The surface covered by this minibinder was a helical face of a histidine kinase from a Spirochaetaceae bacterium. Leucines, alanines, a glycine and aromatic rings made much of it greasy, with polar and charged side chains around the edges.

Target sequence: MTEQRKNEFLSLSLAHAGELAYAEEAAGSYELLGHLNRFFRYVTHQADRVILKDEIRACQAYVSIQQISSPFSLTVDFEPTDETEEALVSRFAVIDVLDEYIESSSGMQPAGLALTLRLRREGPTVQCELYAQGKATPETVRALA

Starting binder, 63 residues: SEKLTKDEDGNIAITPKGKKALKPYFPDFDDEDWYNFGLFLQIVKDNQPEAFEIFLSFLESLQ

Predicted structure:
Amino acid sequence: MTEQRKNEFLSLSLAHAGELAYAEEAAGSYELLGHLNRFFRYVTHQADRVILKDEIRACQAYVSIQQISSPFSLTVDFEPTDETEEALVSRFAVIDVLDEYIESSSGMQPAGLALTLRLRREGPTVQCELYAQGKATPETVRALA
Amino acid sequence: SEKLTKDEDGNIAITPKGKKALKPYFPDFDDEDWYNFGLFLQIVKDNQPEAFEIFLSFLESLQ
Repeated sequence: MTEQRKNEFLSLSLAHAGELAYAEEAAGSYELLGHLNRFFRYVTHQADRVILKDEIRACQAYVSIQQISSPFSLTVDFEPTDETEEALVSRFAVIDVLDEYIESSSGMQPAGLALTLRLRREGPTVQCELYAQGKATPETVRALA
Repeated sequence: SEKLTKDEDGNIAITPKGKKALKPYFPDFDDEDWYNFGLFLQIVKDNQPEAFEIFLSFLESLQ
């Protein structure tokens, strides 16, 4: 995510939490702010390299915010393996795969997206593969390490 | 607002009343997190003032 995209995503999410509170959707605003708490702390963290498990947890917060904030239906099935969860990766490496695809696809898929994100070790690197529902070949393949 | 103030550099800072009001949502924020959140609110105010005003209205509605 670019700095501009991070600021826009966080700002709109914050405004939406305020809107849910005014609509007396207190459970919705509490849930959204809880995910924003986790994602905000991750975004402001200074480490350049992170454990993949922590990156995936941040991805889950990102997806949850998108699900609550948007009329756009989004599901992401995360398929990490035990052998990858302690791998060191660049912070935002997996989030960027998701955000780039979602942002490029949302105008073309107004009903929503159903995605599977697979992580597997390939020698010294971890491969991130993003699949759209019903597709046998990945939409995106990215080496993280 | 009793929940937001300006720091020495003119940036938004969260007051003790603001932290108390927001703590149910951010129970694990430490001092560095609160400082970063104030700076972020300043960025929102400067770049997306409509979003800032919506959040401020929410914040002022809290006990």

All structures and binding outcomes here were predicted by computer, not measured. Each mutant was made from the best design so far, the baseline, and compared with it.

## Mutant 1: positions 24, 29 and 55

With P to Y at position 24, F to Y at 29 and F to M at 55, the target was predicted to be bound far worse than by the baseline. The binder's F29, in a loop, had rested against the target's N37, F40 and R41. Its F55 had met target L14, and P24 had grazed Y30. No reliable complex emerged, so the blame could not be apportioned.

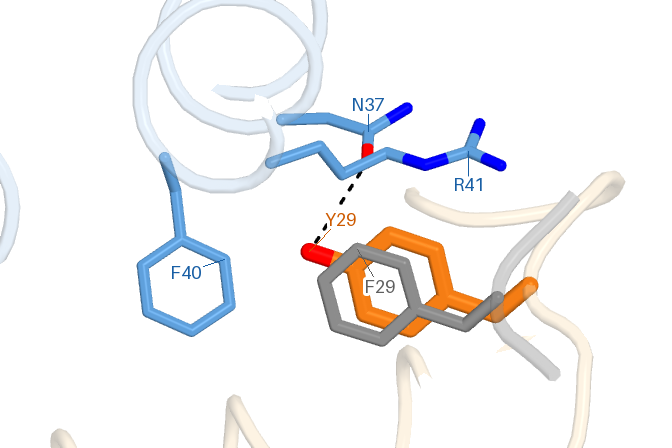
F to Y at 29 near target N37, F40 and R41, with the old side chain gray, the new one orange and target residues blue. Throughout, dashed lines are the polar contacts of just the one model drawn; the text follows the consensus of the predictions, so the two can differ.

## Mutant 2: position 51

The predicted consequence of A to R at position 51 was stronger binding. Alanine, on the binder's third helix, had hardly reached the target's S11 and A15. Arginine lay against both and L12, hydrogen-bonded to S11 and formed a salt bridge with E8. Its long stem and positive tip seemed well matched to a greasy patch with an acidic edge. This became the baseline.

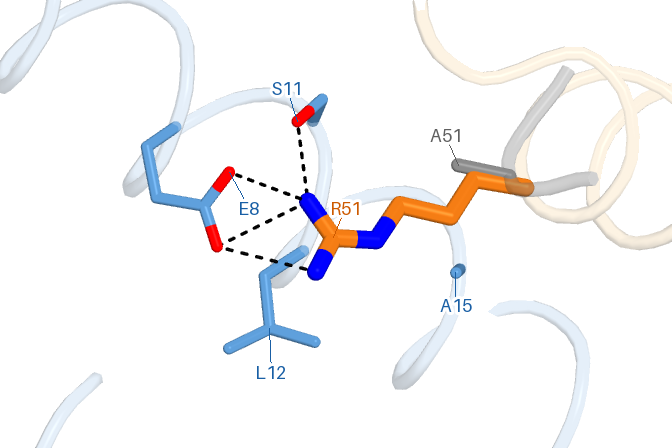
A to R at 51, with target E8, S11, L12 and A15.

## Mutant 3: positions 48 and 58

Q to T at position 48 with F to S at 58 made modelled binding far weaker, and left the binder's placement uncertain. Q48 had only brushed the target's E8 and S11, whereas F58 had covered G18, A21 and L33. Putting small, polar serine over that nonpolar patch was the likelier problem, though it was not tested alone.

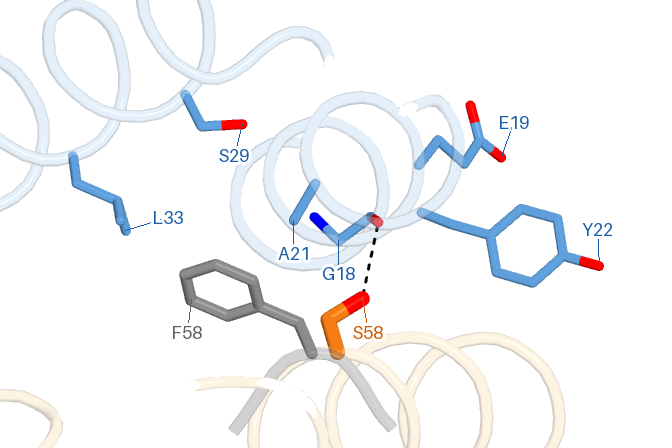
F to S at 58, with target G18, E19, A21, Y22, S29 and L33.

## Mutant 4: positions 25 and 29

Y to I at position 25 with F to W at 29 amounted to a large downgrade in predicted binding. The binder's Y25, on the first helix, had leaned on target Y30 and L33. Isoleucine removed that ring, while tryptophan may have crowded the target's N37, F40 and R41. Without a dependable pose, both explanations remained guesses.

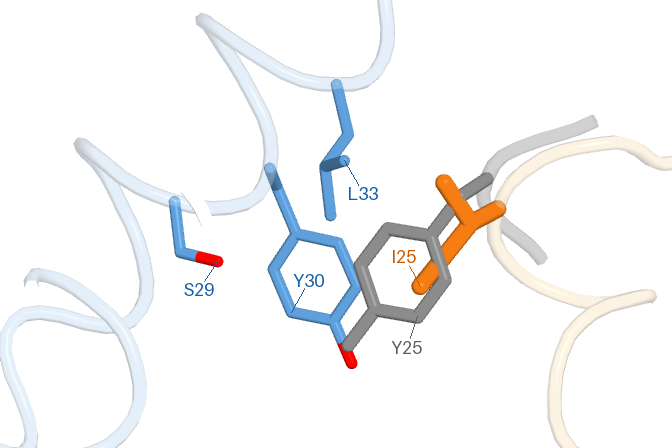
Y to I at 25, with target S29, Y30 and L33.

## Mutant 5: positions 23 and 58

For K to S at position 23 with F to L at 58, computed binding improved on the baseline. Neither residue at 23 held a steady contact. At 58, phenylalanine had covered target G18, A21 and L33, while leucine settled against A17 and G18. The smaller hydrophobic group may have fitted more easily, although the mutations were not separated. Both were carried forward.

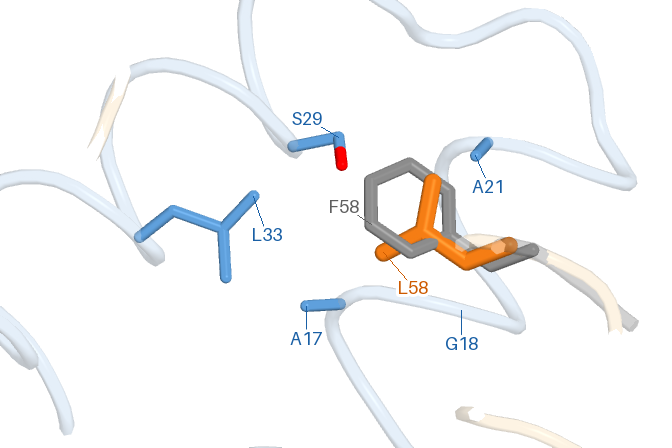
F to L at 58, with target A17, G18, A21, S29 and L33.

## Mutant 6: position 40

F to I at position 40 seemed to diminish predicted affinity sharply. From the second helix, the binder's ring had spanned the target's N7, L10, S11, L14 and F40. With isoleucine, no convincing complex was found. Since this was a lone mutation, hydrophobicity was apparently not enough here, and the ring's reach or flat shape probably mattered.

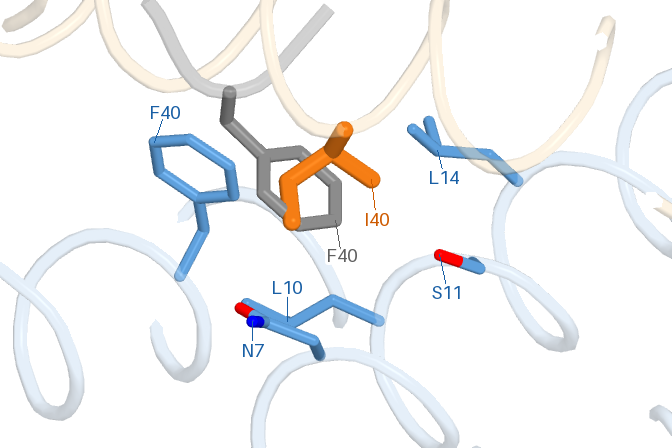
F to I at 40, with target N7, L10, S11, L14 and F40.

## Mutant 7: positions 25, 40 and 54

After Y to A at position 25, F to W at 40 and I to L at 54, the target was expected to be bound far less well. The binder's A25 lost target Y30, though it kept L33 and gained a backbone hydrogen bond to N37. W40 retained most of the old packing and hydrogen-bonded to N7. L54 lost target G18, and binder F37 came away from L14. New contacts, including some from binder A21 and P24 to Y30, apparently could not offset the poorer fit.

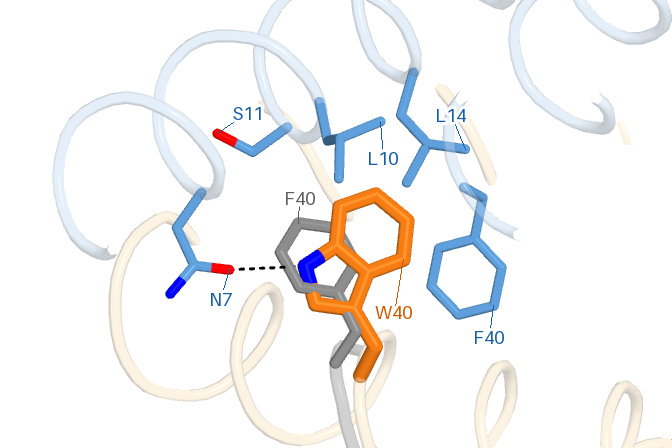
F to W at 40, with target N7, L10, S11, L14 and F40.

## Mutant 8: positions 25, 43 and 57

Y to F at position 25, I to N at 43 and S to D at 57 resulted in stronger predicted binding. The binder's F25 kept target Y30 and L33 and added a backbone hydrogen bond to N37, suggesting that the tyrosine hydroxyl was dispensable. Position 43 still only skimmed N7, position 57 made no lasting contact, and binder F40 lost N7. No single mutation could be credited, and all three entered the baseline.

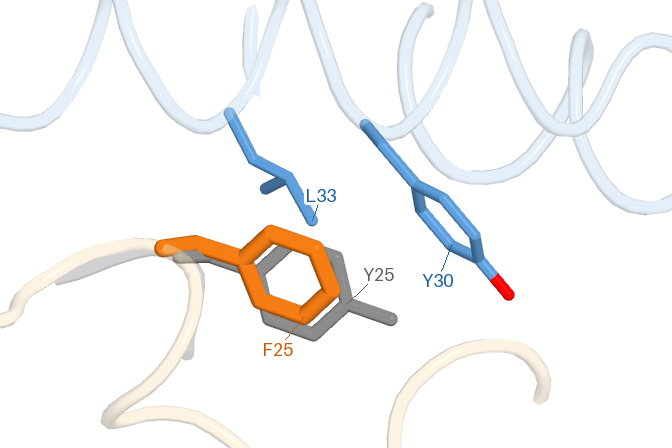
Y to F at 25, with target Y30 and L33.

## Mutant 9: positions 51 and 54

R to L at position 51 and I to F at 54 made computed binding much weaker, with no trustworthy pose. Leucine could not reproduce arginine's salt bridge to target E8 or its hydrogen bond to S11. Phenylalanine also added bulk where I54 had fitted against A15, G18 and E19. Either could have contributed.

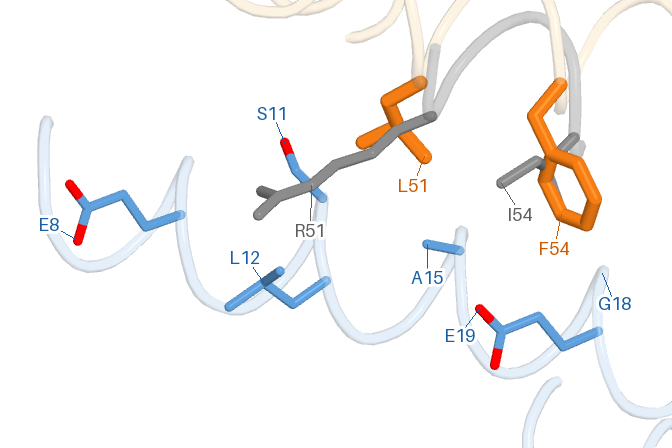
R to L at 51 and I to F at 54, with target E8, S11, L12, A15, G18 and E19.

## Mutant 10: positions 41, 51 and 58

L to M at position 41, R to K at 51 and L to I at 58 were together a steep downgrade in modelled binding. Lysine kept the charge facing target E8 but lacked arginine's broad hydrogen-bonding tip. Isoleucine changed the shape presented to A17, G18 and L33, while L41 had scarcely met L14. The binder could not be placed confidently, leaving the cause open.

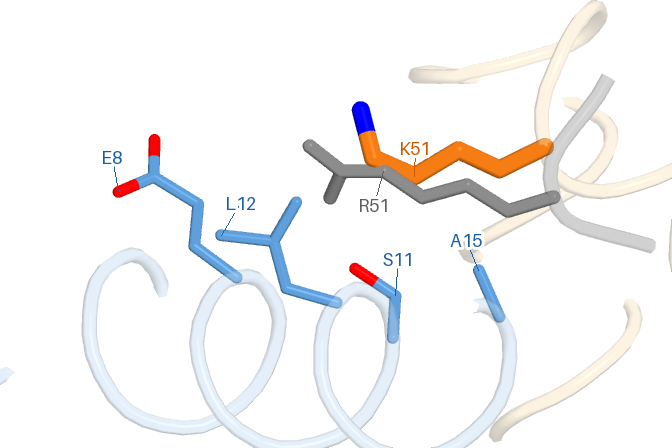
R to K at 51, with target E8, S11, L12 and A15.

## Mutant 11: positions 36, 51 and 54

With N to I at position 36, R to Y at 51 and I to V at 54, predicted binding deteriorated badly. The binder's I36 still met target F40 and T44, and V54 kept A15, G18 and E19. Y51 preserved the packing but lost the polar bonds to E8 and S11, a plausible cost. Elsewhere, binder F29, D33 and F37 lost packing against N37, R41 and L14, respectively.

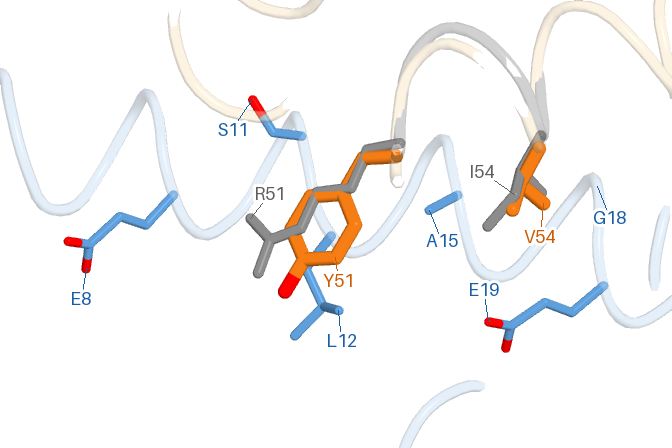
R to Y at 51 and I to V at 54, with target E8, S11, L12, A15, G18 and E19.

## Mutant 12: positions 25 and 36

F to Y at position 25 with N to I at 36 appeared to cut predicted affinity heavily. Tyrosine kept target Y30 and L33 but lost the backbone hydrogen bond to N37. Isoleucine met the target's F40 and T44, as asparagine had. Such modest contact changes did not explain so large a drop.

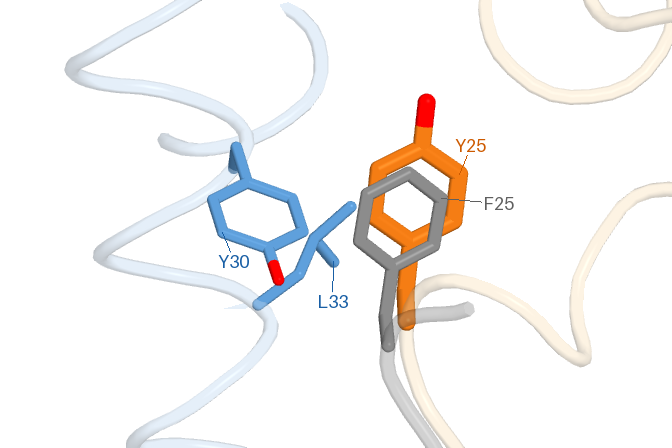
F to Y at 25, with target Y30 and L33.

## Mutant 13: positions 37 and 51

Following F to Y at position 37 and R to K at 51, the target was predicted to be held far more weakly, and no pose was convincing. The binder's F37 had sat against target L14 and F40, greasy surroundings that might resist a hydroxyl. Lysine again replaced the arginine that had bonded to E8 and S11, but it was never tested alone.

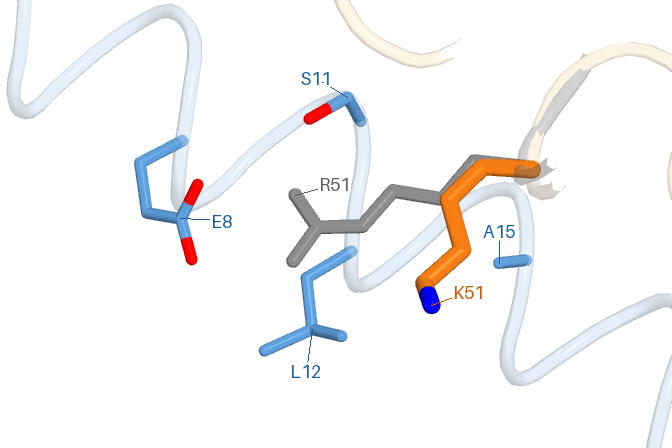
R to K at 51, laid onto the earlier design's pose, with target E8, S11, L12 and A15.

## Mutant 14: positions 27, 40 and 41

The modelled consequence of P to I at position 27, F to S at 40 and L to V at 41 was greatly weakened binding, without a credible complex. The binder's P27 and L41 had been marginal contacts, but its ring at 40 had covered the target's L10, S11, L14 and F40. Losing that ring was the obvious suspect, given mutant 6.

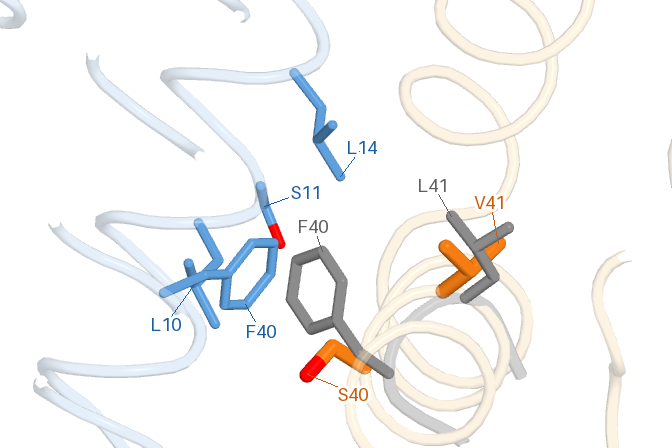
F to S at 40 and L to V at 41, with target L10, S11, L14 and F40.

## Mutant 15: position 17

K to E at position 17 made predicted binding essentially no different. Neither side chain on this part of the first helix touched the target consistently, which probably explained why a charge reversal mattered so little. The baseline kept lysine.

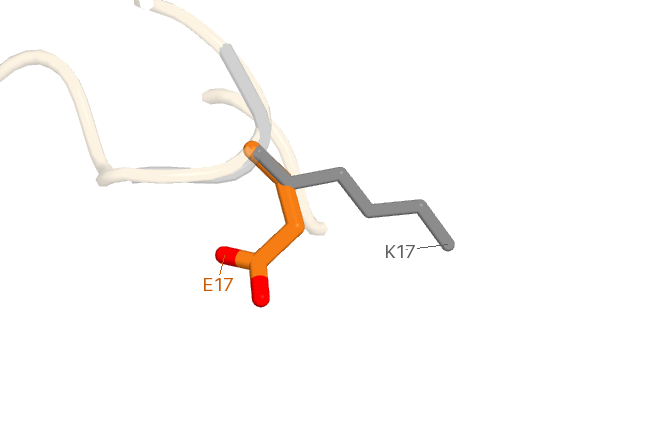
K to E at 17, with no target residue close enough to draw.

## Mutant 16: positions 16 and 27

P to E at position 16 with P to K at 27 counted as an upgrade to computed binding. Position 16 stayed out of steady contact. P27 had merely grazed target N37, but K27 hydrogen-bonded to it through the backbone. Binder D28 gained backbone bonds to N37 and R41, while I54 lost E19. Removing proline, which is rigid and has no backbone NH, may have let the loop settle, though neither mutation was isolated. Both joined the baseline.

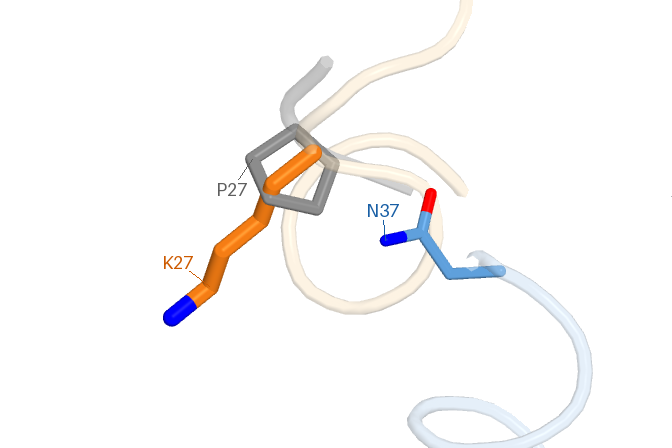
P to K at 27, with target N37.

## Mutant 17: positions 25 and 29

For F to Y at both positions 25 and 29, expected binding fell far below the baseline. Both rings kept their packing partners, and each residue picked up a hydrogen bond with target N37. However, the binder's K27 and D28 lost theirs to that residue. The added hydroxyls may have disturbed a better arrangement of the loop.

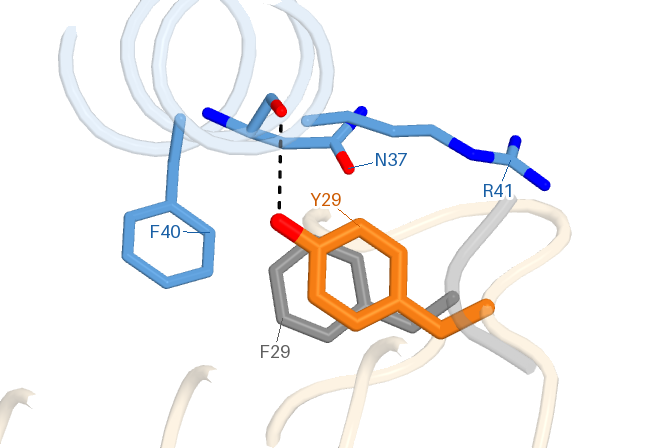
F to Y at 29, with target N37, F40 and R41.

## Mutant 18: positions 29 and 48

F to M at position 29 with Q to F at 48 seemed to lower predicted affinity. Methionine kept target R41 but lost N37 and F40, and neighboring binder D28 lost its hydrogen bonds to N37. F48 traded glutamine's hydrogen bond to S11 for packing against E8 and S11. The loop may have needed a ring for support, though either swap could have hurt.

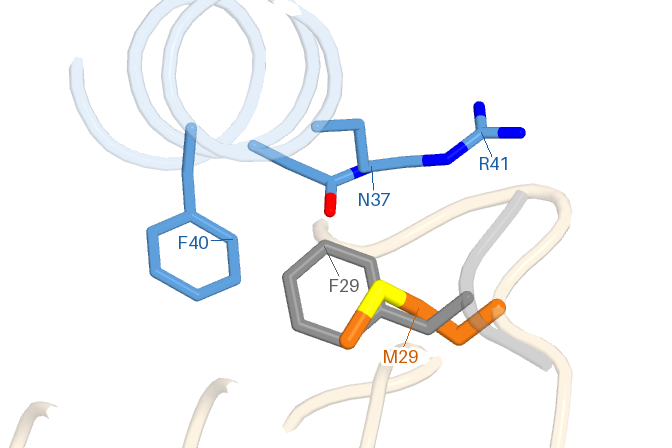
F to M at 29, with target N37, F40 and R41.

## Mutant 19: positions 3 and 51

After K to H at position 3 and R to D at 51, the target was predicted to be bound worse. Position 3 had no steady contact either way. Aspartate kept the hydrogen bond to target S11 and packing on A15, but lost L12 and the E8 salt bridge. A short, negative side chain near that glutamate was the probable cause.

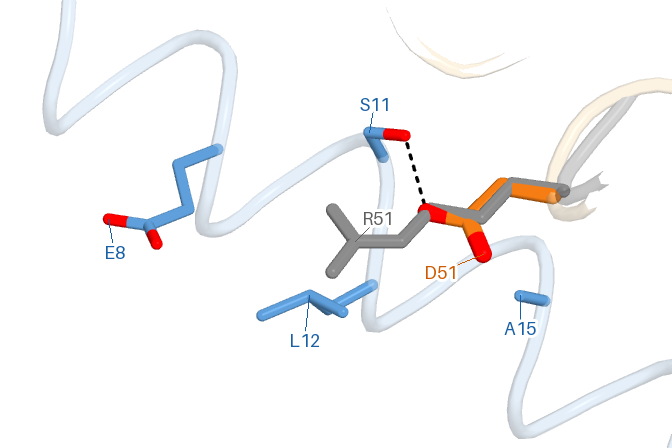
R to D at 51, with target E8, S11, L12 and A15.

## The overall best

Mutant 16 remained the best design, with a confidently modelled interface and far better predicted binding than the start. It carried the binder substitutions E16, S23, F25, K27, N43, R51, D57 and L58.

Final sequence: SEKLTKDEDGNIAITEKGKKALSPFFKDFDDEDWYNFGLFLQNVKDNQPERFEIFLDLLESLQ

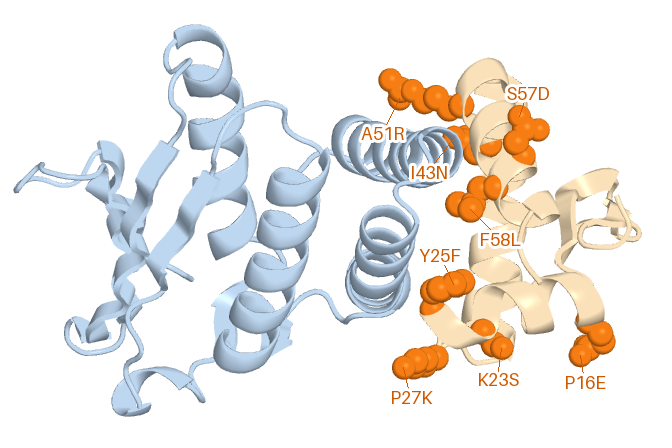
The final complex, with the target pale blue, the binder pale orange and side chains differing from the start as orange spheres.

## What this target wanted

The predictions favored a hydrophobic center. The binder's F37, F40 and F55 gathered around target L14, I54 and L58 covered the small residues A15, A17 and G18, and F25 and F26 met L33. Shape seemed to matter, since isoleucine could not replace the ring at 40.

At the edges, they favored matched polar groups. Arginine at binder 51, the only gain traced to a single mutation, reached target E8 and S11. Across the interface, binder D33 paired with R41, and E32, D33 and N36 hydrogen-bonded to H45. The preferred loop had no proline at 27, bonded to target N37 through K27 and D28, and kept phenylalanine at 29.

The changes to avoid, by these predictions, were replacing binder F29, F40 or R51, putting serine at 58, and adding hydroxyls to the rings at 25 and 37. Apart from isoleucine at 40, those warnings came from combined mutations and were correspondingly less certain.